# A nanobody against a Streptomyces tetratricopeptide repeat protein

A lone aspartate supplied the only acidic side chain in a largely helical site rich in leucines, histidines and tyrosines. The site belonged to a tetratricopeptide repeat protein from Streptomyces, possibly a single domain of it, and the binder was a 119-residue nanobody.

Target sequence: MRAKAGDATGALTAYAGLLPHVLRLGGPDHHLTLSIRYNLAYWQGETGDAAGAVTAYAELLPDMLRVLGPDHPDTLTTRHDLAYWQGKARDR

Starting nanobody: QVKLQESGGGLVQPGGSLRLSCASSVPVSSIDLLGWYRQAPGKQRELVAGIDSEGNTIYADSVKGRFTISRDDAKNTVFLQMNSLTTEDTAVYYCNALGEWNLRLHLYWGQGTQVTVSS

Predicted structure:
């Protein structure tokens, strides 16, 4: 069983702590680096920081475009989530 | 759902050694990053060591040269060899699995095993 509130807080802490290590392991273009940055943005949004999520996705998307290309499923997902949170930030 | 079960914790004197084990309910070869975290009383959980699917390892600075993470794919088990222990290593140690599905990462945690370093 997975505790929802503990999972969100634990996920943000774990990913933030893990990112420097994965950057040293594989660099800024490594798939785990990109995935960690995506999931930090995801959990920022899910914990109520829509503006922070927008900023994080907007910074990530150019790197996804450069590394994976415009048609890669991960690039498309990132673009979709950016638009979603941009909408949420405006609706406040 | 990935289930993780730790074992091997206990009481040990400073300078001693322990080996932690973590059994996984799924093939460890299918997990993007396996790791050990620890949490001392009143502190946040922190990364200790990690090992990816290709065998590359990462370590917290505080444990480099003293701890070794390894895995045994045939046994679906990840290990943490802890040498030259000090009282600062006293904590609950958690096994962790990081999996990726469609860009989304999922963290799975064991229940933890206590390590106590004391004279």
């Amino acid at each position: 069983m997975r505790a929802k509130a503990g999972d969100a807080t634990g996920a943000l802490t774990a990913y933030a702590g893990l990112l420097p290590h994965v950057l040293r392991l594989g660099g800024p273009d490594h798939h785990l680096t990109l995935s960690i940055r995506y999931n930090l943005a995801y959990w920022q949004g899910e914990t109520g920081d829509a503006a922070g999520a927008v900023t994080a996705y907007a910074e990530l998307l150019p790197d996804m475009l450069r590394v994976l290309g415009p048609d890669h499923p991960d690039t498309l997902t990132t673009r979709h989530d950016l638009a979603y949170w941009q909408g949420k930030a405006r609706d406040r | 759902q990935v289930k993780l079960q730790e074992s091997g914790g206990g009481l040990v004197q400073p300078g001693g050694s322990l080996r932690l084990s973590c059994a996984s309910s799924v093939p460890v070869s299918s997990i993007d990053l396996l790791g050990w975290y620890r949490q001392a009383p009143g502190k946040q959980r922190e990364l200790v060591a990690g090992i990816d699917s290709e065998g590359n390892t990462i370590y917290a600075d505080s444990v480099k040269g003293r701890f070794t993470i390894s895995r045994d794919d045939a046994k679906n088990t990840v290990f943490l060899q802890m040498n030259s222990l000090t009282t600062e290593d006293t904590a609950v140690y958690y096994c962790n699995a990081l999996g990726e599905w469609n860009l989304r990462l999922h963290l799975y945690w064991g229940q933890g095993t206590q390590v106590t370093v004391s004279s």

Binding was never measured; all structures and outcomes here were computed predictions. Numbering runs sequentially along each chain rather than following an antibody scheme. Each trial changed the working design, the best one so far.

## CDR3 and the helical face

Trial 1 made the CDR3 change L98H, which was predicted to perform worse against the target than the working design. The leucine had only grazed the target's Y15, L18 and L32, and the variant could not be placed reliably. A polar imidazole may have suited these greasy neighbors poorly.

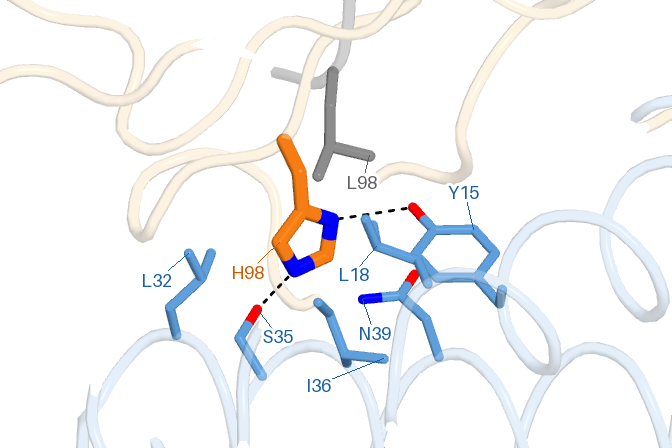
L98H near the target's Y15, L18 and L32, with the old side chain gray, the new one orange and target residues blue. The close-ups each come from a single predicted structure, whose polar contacts are dashed; the text follows the consensus of the predictions, so the two can differ.

In trial 2, L103N was predicted to make binding weaker. This CDR3 leucine had nestled among the target's S35, Y38, M64, D74 and T77, its backbone hydrogen-bonded to N39. No dependable pose emerged for asparagine, which is similar in size but offers much less nonpolar surface.

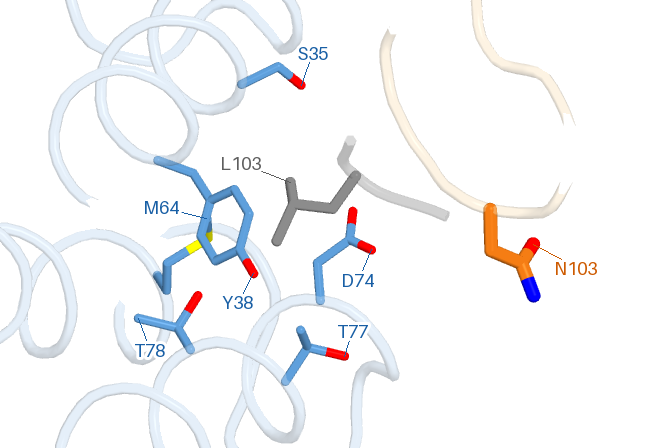
L103N, laid onto the earlier pose, with the target's S35, Y38, M64 and D74.

Trial 3 combined N56D/E100L/L107A, and the computed effect on binding was unfavorable. In CDR2, N56 had lain against the target's L25. In CDR3, E100 had hydrogen-bonded to the target's S35, close to the like charge of D74, while L107 had rested on the target's Y15. The variant's placement was uncertain, and no single change could be blamed.

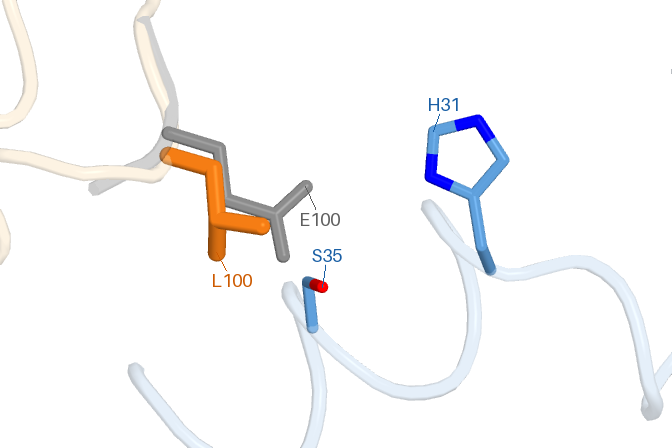
E100L, laid onto the earlier pose, beside the target's H31 and S35.

## CDR1, CDR2 and the target's leucines

In trial 4, the model suggested that L33E might render the binder far less potent at binding the target. This CDR1 leucine had leaned on the target's L18, and the glutamate variant found no convincing pose. Burying a carboxylate against hydrocarbon costs hydration, a plausible source of the penalty.

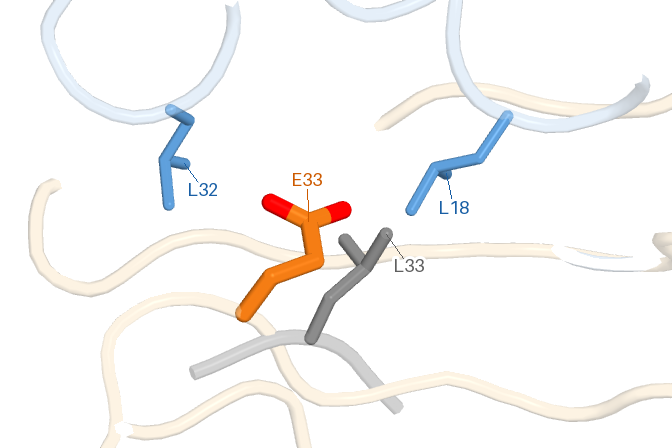
L33E beside the target's L18 and L32.

The N56F variant of trial 5 was expected to bind less tightly than the working design. Both side chains lay against the target's L25, so the contacts did not explain the loss.

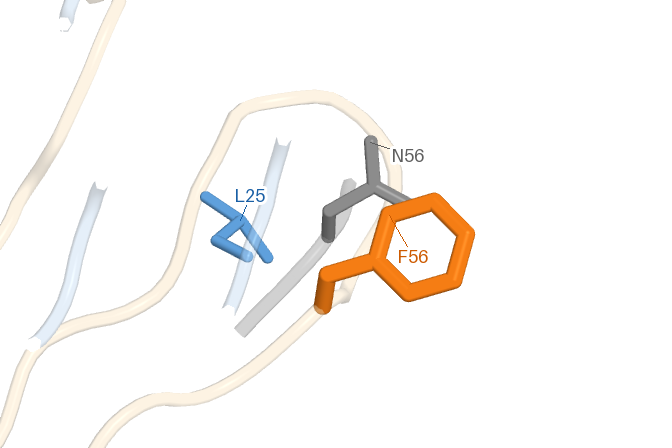
N56F beside the target's L25.

## CDR3 between the target's Y15 and D74

Trial 6 introduced L103F, which seemed in the prediction to bind less strongly. The leucine's fit against the target's Y38, M64 and their neighbors gave way to an uncertain pose. Phenylalanine is also hydrophobic, so size or shape probably mattered here too.

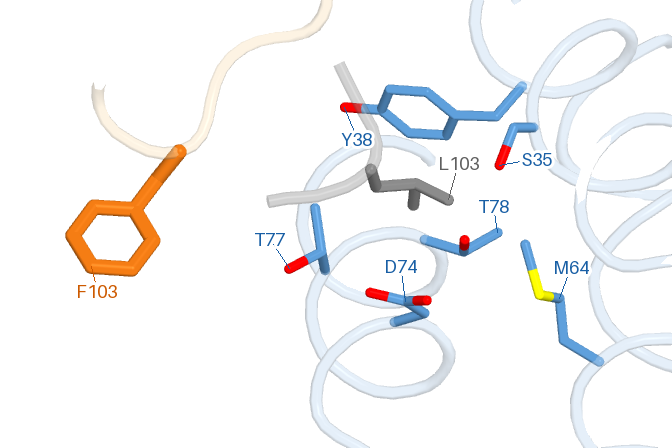
L103F, laid onto the earlier pose, among the target's S35, Y38, M64 and T77.

Trial 7's L98E/R104K/L107N form performed far worse in the model. L98 had brushed the target's Y15, L18 and L32, while R104 had lain against its Y42 and L107 against its Y15. No trustworthy pose remained. A new charge beside nonpolar residues was a possible cause, but it was not isolated.

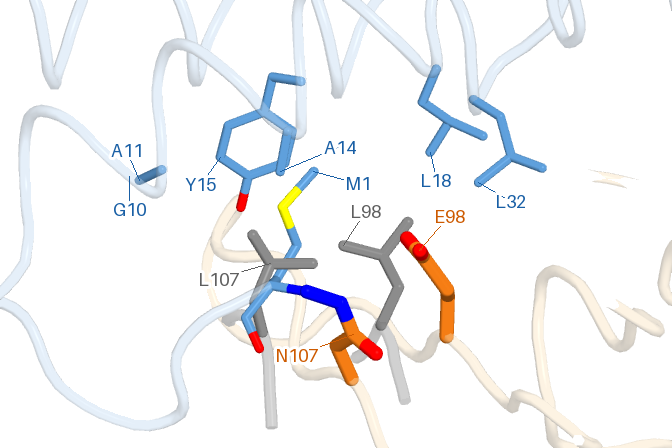
L98E and L107N with the target's Y15, L18 and L32.

On the prediction for trial 8, L103R would weaken binding. Arginine might in principle have paired with the target's D74, but the variant could not be positioned with confidence. Together with asparagine and phenylalanine, it suggested that this pocket preferred a compact aliphatic side chain.

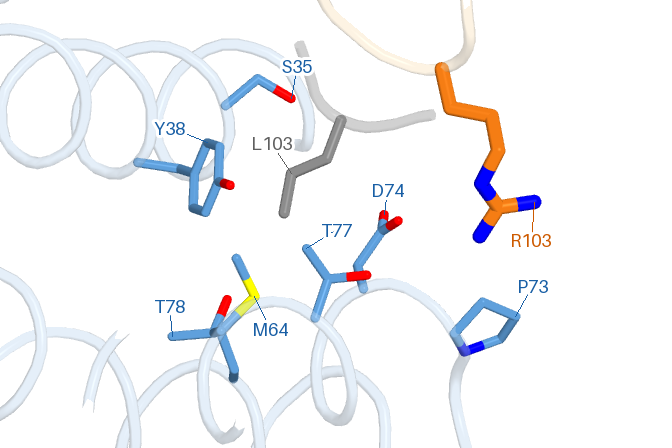
L103R, laid onto the earlier pose, near the target's Y38, M64 and D74.

## CDR2 and the target's R24, L25 and H30

Trial 9 joined I58D/Y59V/N102H, with a favorable predicted effect on binding. In CDR2, I58 had rested on the target's H21 and L25. D58 kept those contacts, hydrogen-bonded to H21 and formed a salt bridge with the target's R24. V59 lost the tyrosine's glancing contacts with H21 and R24, and H102 in CDR3 just reached the target's D74. Elsewhere, E100 met the target's L32, while the binder's L33, N56 and R104 lost packing. The salt bridge was an attractive but unisolated explanation. All three changes entered the working design.

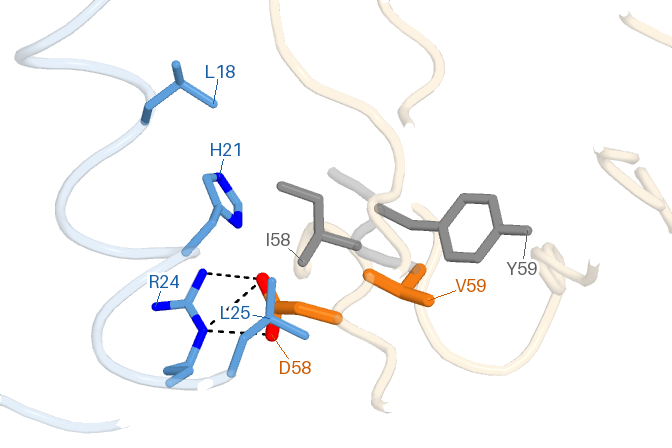
I58D and Y59V with the target's H21, R24 and L25.

In trial 10, the model indicated that D52L might make the binder far more potent at binding. The CDR2 aspartate had hardly reached the target's L25, whereas leucine settled against both L25 and H30. New hydrogen bonds linked the binder's D32 to the target's H31, E54 to its H30, and N56 to its L25 backbone. D58 lost its hold on the target's H21, and L107 left the target's Y15. Replacing a charge with hydrocarbon beside a leucine probably let the loop seat better. D52L was carried forward.

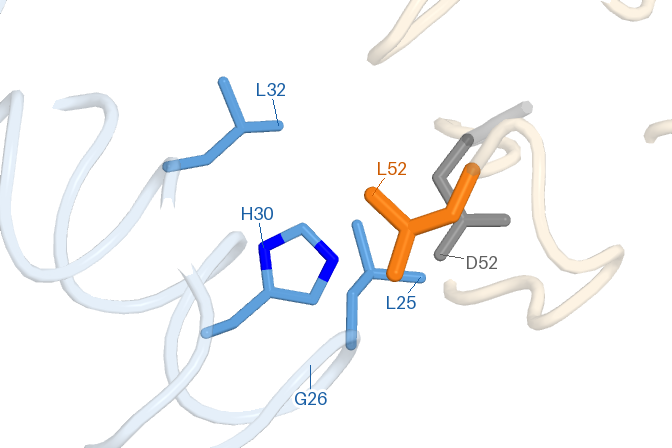
D52L with the target's L25, G26, H30 and L32.

## The CDR loops around the target's H31 and S35

The L33F/G50T/E100R variant of trial 11 was expected to bind far less tightly. F33 pressed on the target's L18 and V22, which the leucine by then only skimmed, and T50 in CDR2 stayed marginal to the target's L25, like the glycine. E100 had hydrogen-bonded to the target's H31 and S35, but arginine merely lay against H31. L52 also left the target's H30. Removing the like charge near the target's D74 and adding packing did not rescue this combination, perhaps because the hydrogen bonds mattered more.

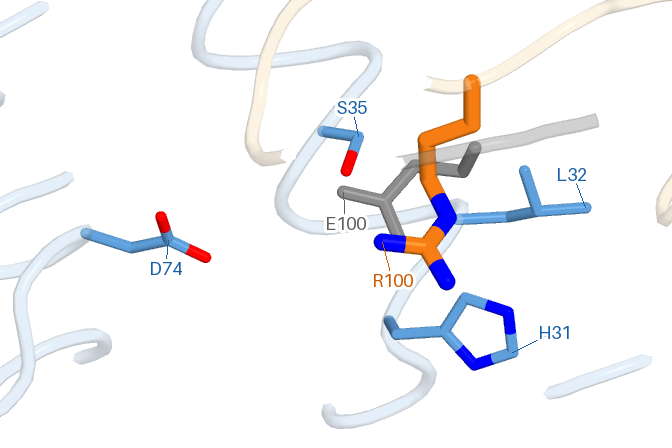
E100R with the target's H31, L32, S35 and D74.

Trial 12 made L107D, which appeared in the model to bind more strongly, and it joined the working design. Neither side chain held a steady target contact. The binder's D32 lost its hydrogen bond to the target's H31, and L98 its packing on the target's L32, so the contacts left the gain unexplained.

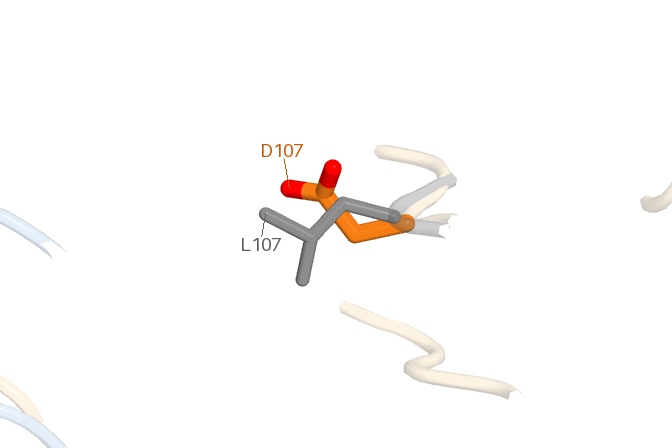
L107D, with no target residue close enough to draw.

In trial 13, the D32E/H102Y/L105I form was predicted to perform worse. E32 in CDR1 kept the aspartate's packing on the target's H31 and L32 and added a hydrogen bond to H31. Y102 met the target's P73, where histidine had grazed D74. I105 in CDR3 retained the target's Y15, S35 and I36 but lost N39. The binder's L33 and L98 gained packing on the target's L32 as E100 lost it. These mixed shifts pointed to no single cause.

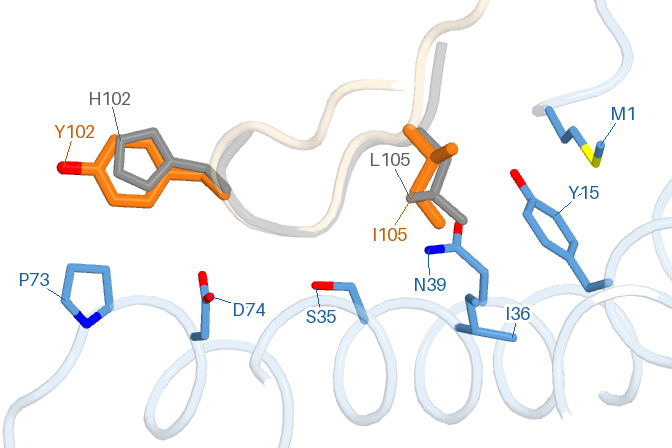
L105I and H102Y with the target's Y15, I36, N39 and P73.

## The CDR3 pockets and their surroundings

According to the prediction for trial 14, G50K/T57R/L103F would make binding much weaker. In CDR2, K50 reached the target's L18, where glycine had only skirted L25, and R57 remained as peripheral to the target's L25 as threonine. F103 kept the backbone bond to the target's N39 and gained L34 and M64, but lost T77. L52 slipped off the target's H30. Lysine against a leucine may have been costly, and L103F had already fared worse alone in an earlier design.

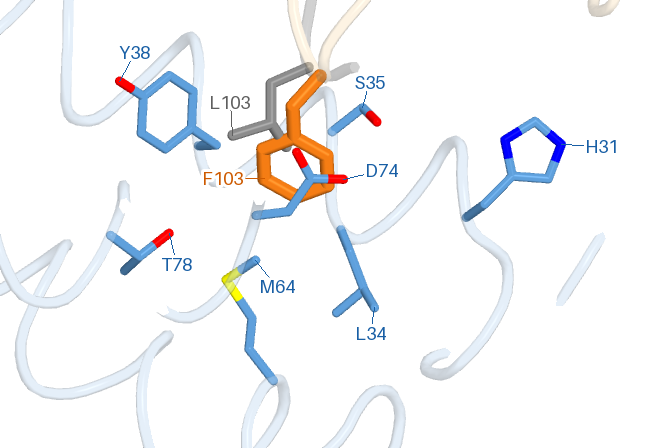
L103F among the target's L34, S35, Y38, M64 and D74.

For E100D in trial 15, the computed effect on binding was essentially null, and the working design stood. The shorter acid kept the hydrogen bonds to the target's H31 and S35 but gave up packing on L32 and S35, and no longer lay close to D74. The binder's D32 regained its bond to the target's H31. The polar contacts apparently counted for more than chain length.

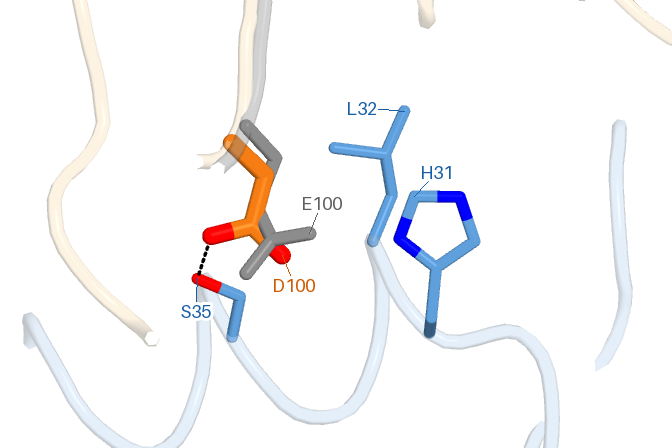
E100D with the target's H31, L32 and S35.

In trial 16, L105I alone was predicted to leave the binder about equally potent at binding, and it was not kept. Isoleucine preserved the leucine's packing on the target's Y15, S35 and I36, though not N39, while L98 gained the target's L32. This suggested that trial 13's loss involved D32E or H102Y.

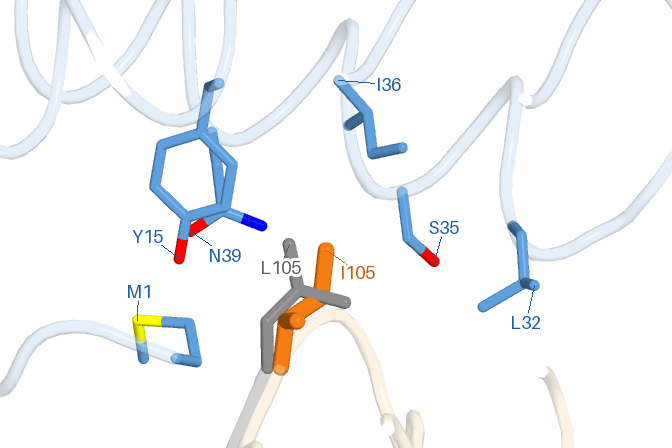
L105I with the target's Y15, S35, I36 and N39.

The L105K variant of trial 17 was expected to bind far less tightly. Lysine only brushed the target's Y15, abandoning S35, I36 and N39. The binder's D32 and E100 came away from the target's L32, and E100 lost its bond to S35. A charged tip probably could not occupy a pocket that accepted either leucine or isoleucine.

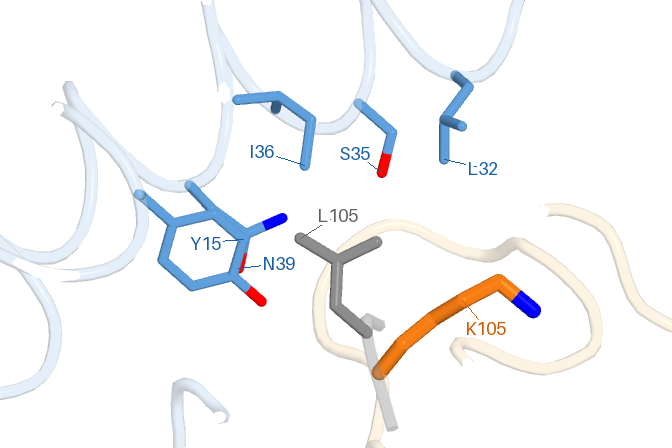
L105K with the target's Y15, S35, I36 and N39.

## The whole interface

The best design, from trial 12, carried D52L/I58D/Y59V/N102H/L107D. It was predicted to bind far better than the starting nanobody, with a confidently modelled interface.

Final nanobody: QVKLQESGGGLVQPGGSLRLSCASSVPVSSIDLLGWYRQAPGKQRELVAGILSEGNTDVADSVKGRFTISRDDAKNTVFLQMNSLTTEDTAVYYCNALGEWHLRLHDYWGQGTQVTVSS

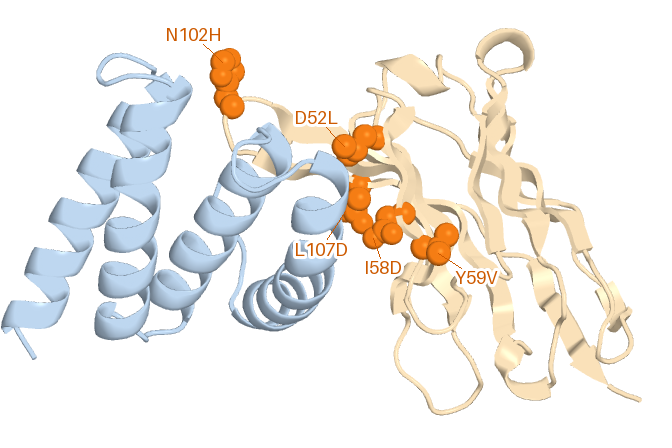
The final complex, with the target pale blue, the binder pale orange and changed side chains as orange spheres.

The predictions favored aliphatic anchors on the binder: leucine at 52 against the target's L25 and H30, leucine at 103 against its Y38 and T77, and leucine or isoleucine at 105 against its Y15 and I36. Around these, they favored either acid at binder position 100, bonding to the target's H31 and S35. Aspartate at 58, paired with the target's R24, was favored as part of a group, and aspartate at 107 without an evident contact.

They disfavored the charges tried at binder positions 33, 103 and 105, histidine at 98, asparagine at 103, and phenylalanine at 56 or 103. Added contacts alone did not ensure better predicted binding; the target seemed to reward nonpolar side chains that fitted its pockets, bordered by polar groups with specific partners.